Client: The target is the glycine cleavage system H protein from Schizosaccharomyces: MLAPRVCRSGLGSLRSALSSKAASPFFLRSSASAVARPFTAFQWRAANFYSTKRFTKQHEYVNVDGEVGTVGISEYAAHALGEVVFVELPEQGSSVDAGNGLGSVESVKSASDVYSPVSGEITEVNATLSDSPEKVGLSPESEGWLCKIKLSSPEEVKGLLTKEAYDEFCNEEDASH

The starting minibinder is: SHEVKEIIYKAARLHQEVKREIKRKDNEYSEEWMREIKFLHRSLLENALEGDLEAARRYYREMEELLEEVLQ

Predicted complex (target, then binder):
Amino acid sequence: MLAPRVCRSGLGSLRSALSSKAASPFFLRSSASAVARPFTAFQWRAANFYSTKRFTKQHEYVNVDGEVGTVGISEYAAHALGEVVFVELPEQGSSVDAGNGLGSVESVKSASDVYSPVSGEITEVNATLSDSPEKVGLSPESEGWLCKIKLSSPEEVKGLLTKEAYDEFCNEEDASH
Amino acid sequence: SHEVKEIIYKAARLHQEVKREIKRKDNEYSEEWMREIKFLHRSLLENALEGDLEAARRYYREMEELLEEVLQ
């Protein structure tokens, strides 16, 4: 384990003016569209928009879709880290308890351990990060995800920060320079 | 600075290469080698980020020596 806090100076003042994900790309529900557009495609998209994303105070997120949570670091943390050059991922098939070590992310100016936001089995790791670790810094909440966990204790998600609470936490951290 | 960034990049690439070769060998030493490369890389990073490039370069040489051992 790297020395704790050796990389603290890398957490910058990332501000995300994120509104809720309720901003639907689908906004028009016309009766005529039932005849012209596939409702199946709409239903699939609507289900995706109802995914739950939650955050820890250690700047991890989990984005829950059904029984599976996709885990990574927040945009705030990625911005603070800068250029990511190495990622240590957990072993696929292993289990993890919430709050325990999951891996680490290293940049040219800092490094941070990653702790799991939830308990469960690691069902998938982002194998592209071995050759393309920069995805974590560039697109942490999309292409730069770290692993997927099949939740063993789904109730843990309710104890995590909503996006709004997480943004407020980050603002308070910046204000306390 | 440039030298710090350079050795951090080189160490990351070397770590990946050592891990690939350990995986290919898949023998009774693999777990020990994995622990050793992780320790060496983390030690390199700590020293590089604190500006001690001489120490970071020593750890880099140790990572190279580990690769040679794995390849034997």

Consultant: All structures and binding effects here are computed predictions, not measurements.

Client: What does Lys5Phe + Tyr9Leu + Arg42His + Glu46Gly do to the binder?

Consultant: It ranks far worse, and the model cannot place it reliably. In the starting design, binder Lys5 and Tyr9 lie against target Val108, Tyr9 also touches Val85 and hydrogen-bonds to Glu83, and Arg42 forms a salt bridge with Glu88. Losing those polar links may matter, but the four mutations cannot be separated.

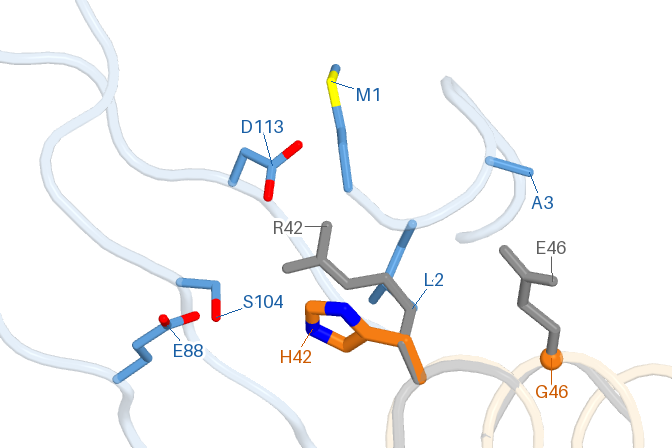
Arg42His and Glu46Gly are overlaid on the earlier pose near target Glu88, Ser104 and Asp113, with old side chains gray, new ones orange and target residues blue. Here and below, any dashes link polar atoms that lie close in one sampled model; some don't hold up in repeat predictions, and the text doesn't count them.

Client: And His15Leu + Gln16Phe + His41Leu + Glu46Leu?

Consultant: This is a much poorer predicted binder, with no dependable placement. Binder His15, Gln16 and His41 originally surround target Phe86, with Gln16 also touching Ser130 and His41 hydrogen-bonding to Glu106. Hydrophobic replacements might seem to suit Phe86, but none can make that bond.

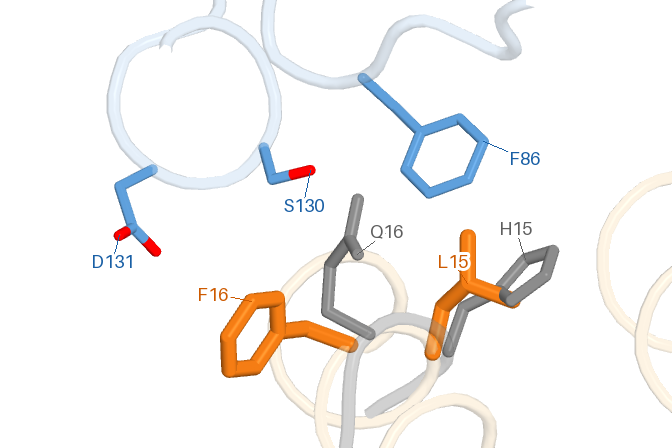
Gln16Phe and His15Leu are overlaid on the earlier pose beside target Phe86, Ser130 and Asp131.

Client: What about Phe39Tyr?

Consultant: It is predicted to be harmless, ranking about the same. Neither ring at this second-helix position makes a lasting target contact. The pose shifts and binder Lys38 settles against target Glu88, but the starting sequence remains the working design.

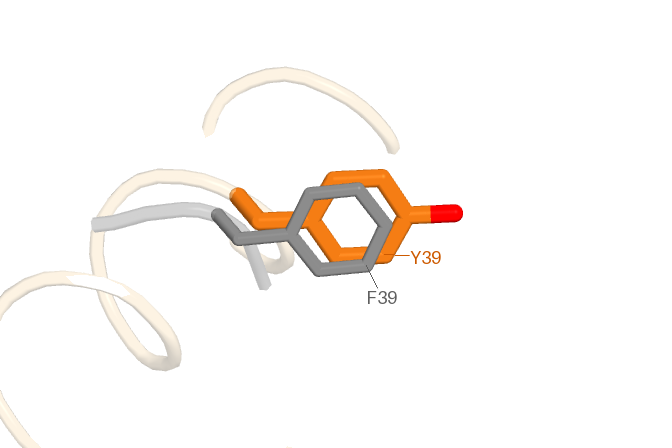
Phe39Tyr is shown with no target residue close enough to draw.

Client: How does Glu46Leu fare alone?

Consultant: It is predicted to be very harmful, leaving the binding mode uncertain. Binder Glu46 has no consistent target partner, so the contacts do not explain this. It does show that this mutation could have sunk the second trial by itself.

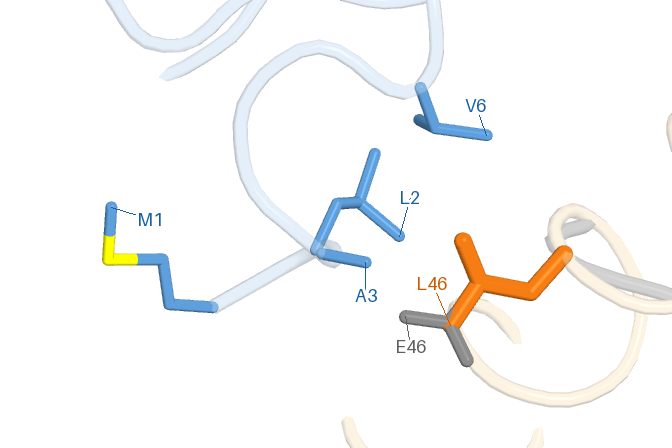
Glu46Leu is overlaid on the earlier pose near target Met1, Leu2, Ala3 and Val6.

Client: What happens with His41Met?

Consultant: The design is far less likely to bind, by the model, and has no clear pose. Binder His41 both rests against target Phe86 and hydrogen-bonds to Glu106. Methionine offers a hydrophobic surface but no side-chain donor, which suggests that the polar ring matters.

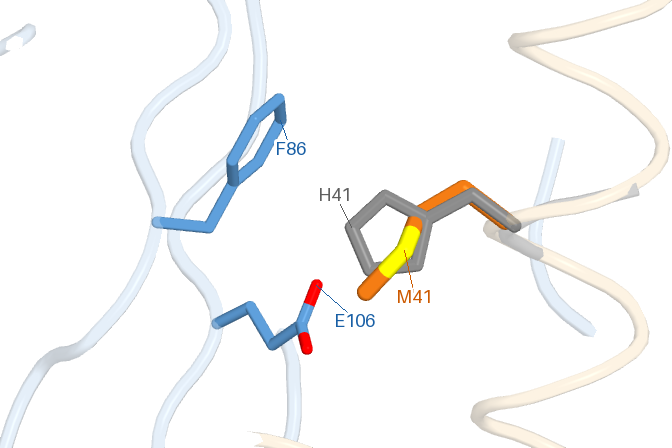
His41Met is overlaid on the earlier pose beside target Phe86 and Glu106.

Client: How about Lys5Glu + Tyr29His + Leu45Phe + Glu46Asp?

Consultant: It ranks better and becomes the working design. Binder Leu45 touched only target Glu106, whereas Phe45 also covers Ser110 and Ala111, whose small side chains plausibly leave room for a ring. Glu5 keeps the contact with Val108, and positions 29 and 46 still have no regular partner. The pose shifts, and binder Arg20 gains a salt bridge to target Asp131. Phe45 is an appealing explanation, but this trial does not isolate it.

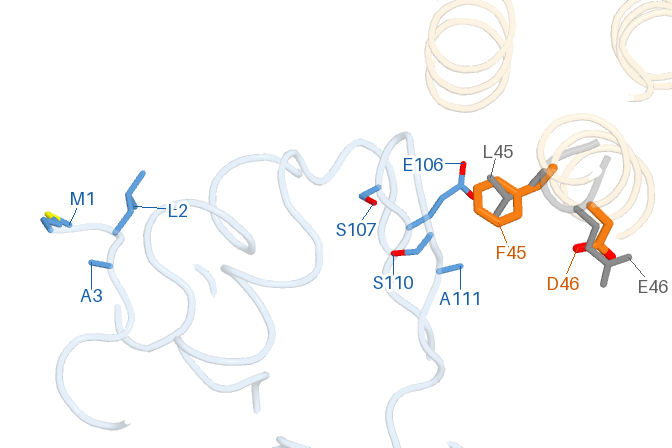
Leu45Phe and Glu46Asp are shown with target residues including Glu106, Ser110 and Ala111.

Client: What does Gln16Tyr do on top of that?

Consultant: The result is expected to be a stronger binder, and is carried forward. Like glutamine, Tyr16 on the first helix touches target Phe86 and Ser130, but it adds hydrogen bonds to the backbone of Val87 and Leu129. Its longer reach probably lets it combine ring contact with polar anchoring. Elsewhere, binder Arg13 gains a hydrogen bond to the Ser130 backbone, while Arg20 loses its salt bridge.

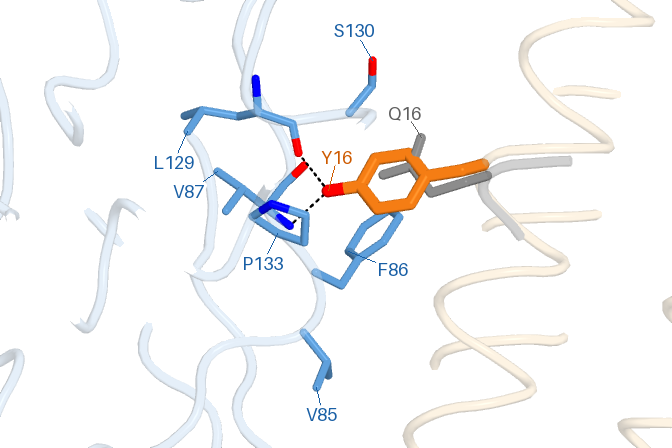
Gln16Tyr is shown among target Phe86, Val87, Leu129 and Ser130.

Client: And Tyr9Arg?

Consultant: It is predicted to be helpful and joins the working design. By this stage, binder Tyr9 touches only target Val85. Arg9 instead lies along Glu83 and Val108 and forms a salt bridge with Glu83. A long, positive side chain seems well matched to this acidic residue with a hydrophobic neighbor, even though binder Arg13 loses its hydrogen bond.

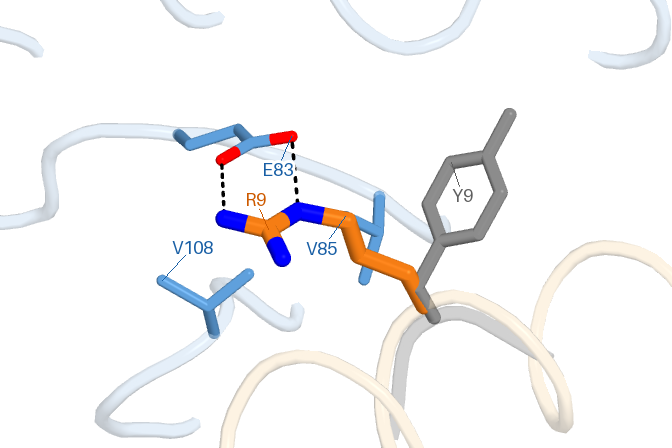
Tyr9Arg is shown beside target Glu83, Val85 and Val108.

Client: What comes of Leu49Tyr?

Consultant: It ranks much worse. Binder Leu49 rests against Lys109 in a target loop, while tyrosine only grazes it. The pose shifts, and binder Arg9 no longer nestles against target Glu83. The larger, stiffer ring may fit this spot poorly.

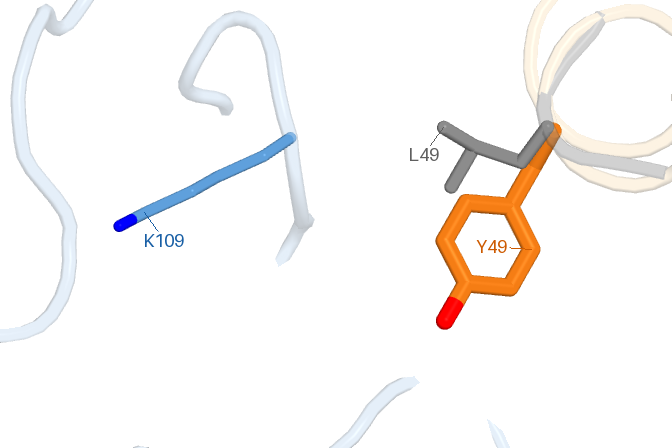
Leu49Tyr is shown near target Lys109, with the old binder overlaid on the new pose.

Client: How does Ile8Val + Arg9Gln + Tyr16Arg + His41Trp compare?

Consultant: It is expected to be a far weaker binder, with no trustworthy pose. It shortens the binder's Ile8 against target Val108, removes the charge facing Glu83, and replaces both Tyr16 and His41 around Phe86. Any of these could contribute.

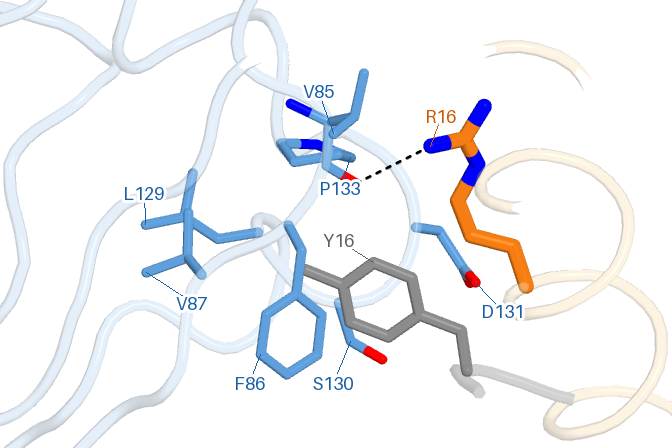
Tyr16Arg is shown near target Phe86, Val87, Leu129 and Asp131.

Client: What about Glu5Asn + Arg9Trp + Ala12Glu + Phe45Met?

Consultant: By the model, binding is much less likely, and no convincing complex forms. Binder Ala12 sits against target Val85 and Phe86, where a larger, charged glutamate would probably be unwelcome. But the Arg9 salt bridge and the Phe45 ring also go, so the blame cannot be assigned.

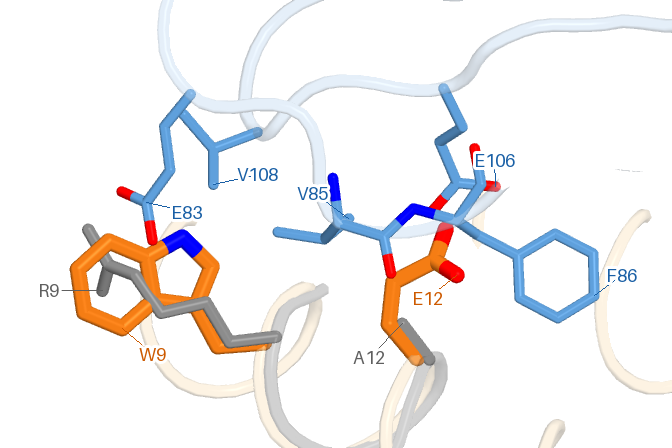
Arg9Trp and Ala12Glu are overlaid on the earlier pose near target Glu83, Val85, Phe86 and Val108.

Client: And Glu5Phe + Ile8Leu + His15Phe + Lys38Tyr?

Consultant: The set is predicted to be strongly harmful, and the pose becomes unreliable. It reshapes both of the binder's positions 5 and 8 against target Val108, alters the ring beside Phe86, and removes the charge that pairs Lys38 with Glu88. Extra aromatic surface does not appear to compensate.

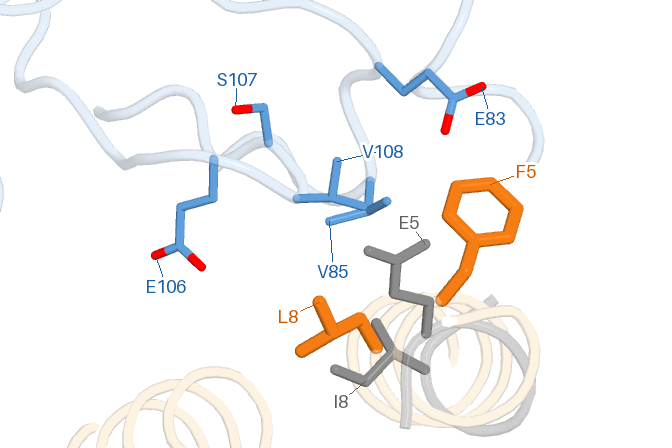
Ile8Leu and Glu5Phe are shown near target Val85, Ser107 and Val108.

Client: What does Glu5Leu + Arg9Ser + Tyr16Arg + His41Pro give?

Consultant: A far poorer predicted binder, which the model cannot position with confidence. Serine cannot reproduce the salt bridge to target Glu83, and the Tyr16 ring leaves Phe86. Proline removes the hydrogen bond to Glu106 and may also distort the binder's second helix.

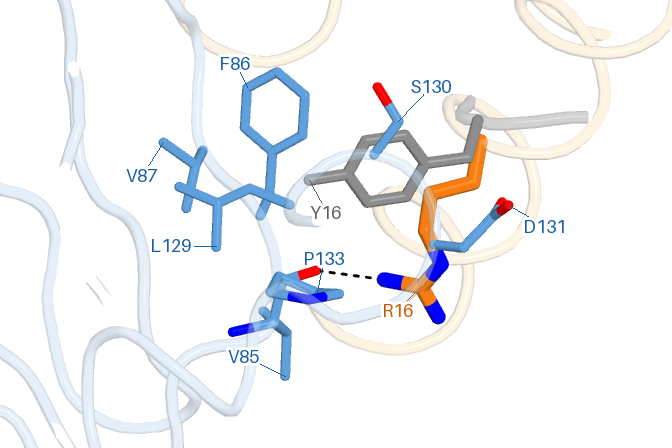
Tyr16Arg is shown with target Phe86, Ser130, Asp131 and Pro133.

Client: How about Tyr16Gln + His29Lys + Phe45Trp + Asp52Asn?

Consultant: It ranks far worse, though it keeps a defined pose. Binder Gln16 still touches target Phe86 and Ser130, but loses the backbone hydrogen bonds and the contact Tyr16 now makes with Pro133. Trp45 keeps Ser110 and Ala111 but loses Glu106. Positions 29 and 52 have no lasting target contact before or after.

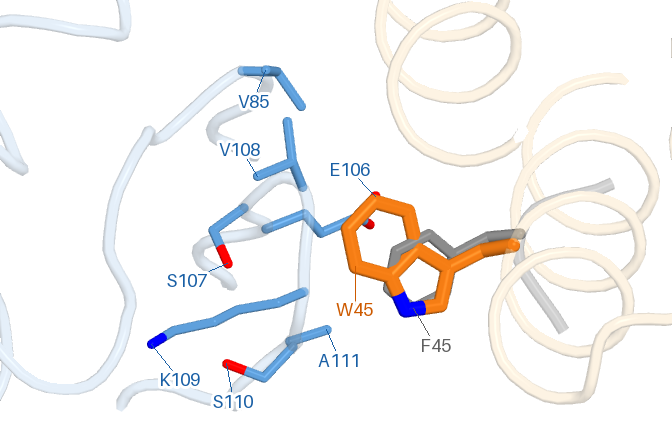
Phe45Trp is shown beside target Glu106, Ser110 and Ala111.

Client: What happens with Tyr16Ile + Arg20Leu + Phe45Leu + Leu49Gln?

Consultant: Predicted binding is much weaker, with no settled placement. Isoleucine cannot make the hydrogen bonds of binder Tyr16, Leu45 gives up the ring over target Ser110 and Ala111, and Gln49 puts a polar group where leucine met Lys109. Binder Arg20 only brushes Asp131 beforehand, so its loss seems a less likely cause.

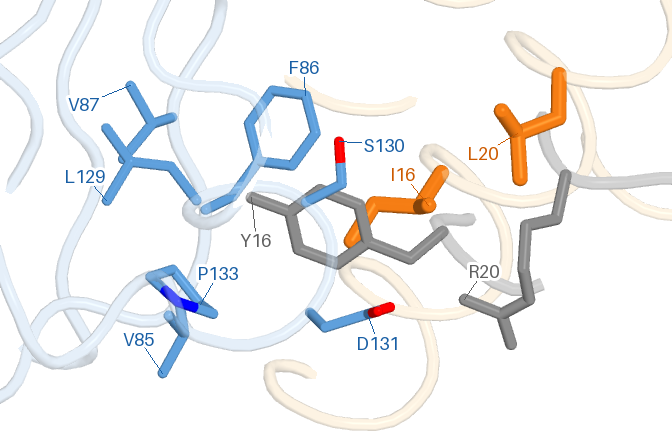
Tyr16Ile and Arg20Leu are shown near target Phe86, Ser130 and Asp131.

Client: And Tyr16Gln alone?

Consultant: It is predicted to be harmless, ranking about level, so the working design keeps Tyr16. Glutamine retains target Phe86 and Ser130 while losing Pro133 and the backbone bonds. Binder Arg20 regains its salt bridge with Asp131, which may compensate. This tempers the earlier gain from tyrosine. It also suggests that the drop in the Phe45Trp trial needs at least one of the other three mutations.

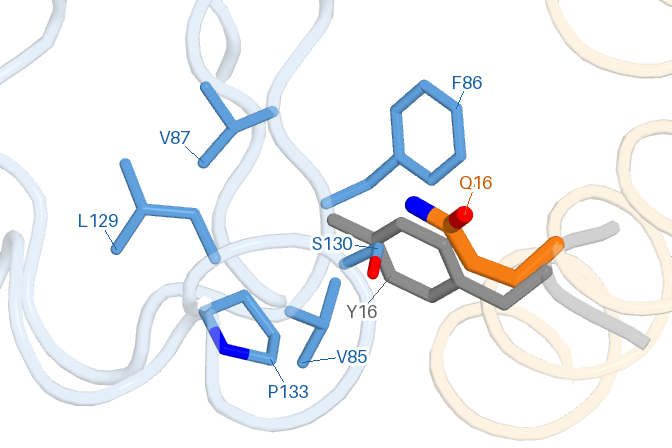
Tyr16Gln is shown among target Phe86, Val87, Leu129, Ser130 and Pro133.

Client: What does Phe45Tyr do?

Consultant: It is predicted to be severely harmful, and the model loses a clear pose. Binder Phe45 fits against target Glu106, Ser110 and Ala111, and tyrosine adds just a hydroxyl. The site may lack room for it or a partner to hydrogen-bond with it.

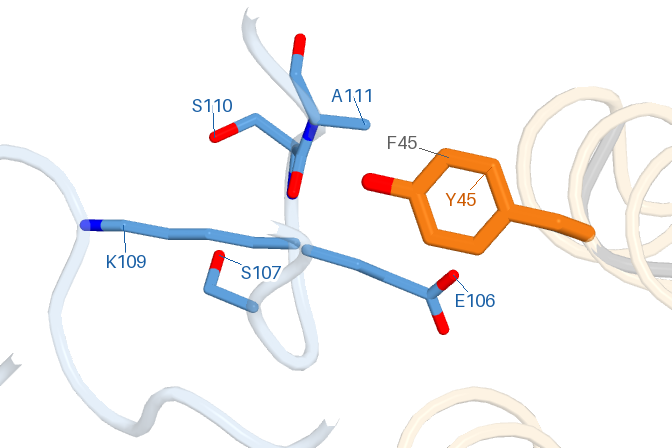
Phe45Tyr is overlaid on the earlier pose near target Glu106, Ser110 and Ala111.

Client: Which design is best overall?

Consultant: The one carrying Lys5Glu + Tyr9Arg + Gln16Tyr + Tyr29His + Leu45Phe + Glu46Asp. It ranks far better than the start and has a confidently predicted interface.

Its sequence is: SHEVEEIIRKAARLHYEVKREIKRKDNEHSEEWMREIKFLHRSLFDNALEGDLEAARRYYREMEELLEEVLQ

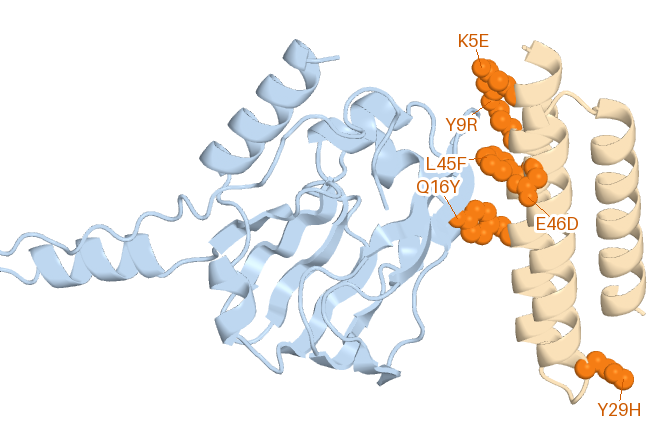
The whole final complex shows the target in pale blue and the binder in pale orange, with side chains that differ from the start as orange spheres.

Client: So what does this target want from a binder?

Consultant: The predictions favor two helices enclosing target Phe86, using binder Ala12, His15, Tyr16 and His41. Position 41 appears to need a hydrogen-bond donor for Glu106. Position 16 suits tyrosine, although glutamine does about as well in the final setting.

They also favor arginine at binder position 9 for target Glu83, phenylalanine at 45 over Ser110 and Ala111, and leucine at 49 against Lys109. Binder Glu5 and Ile8 cover Val108, and Lys38 pairs with Glu88, though these positions, like 12 and 15, are never changed alone.

The clearest things to avoid are methionine at 41, tyrosine at 45 or 49, and leucine at 46. Every well-ranked design keeps an acidic residue at 46, for reasons the contacts do not reveal. Overall, the predictions favor close fit and matched polar partners over simply adding hydrophobic bulk.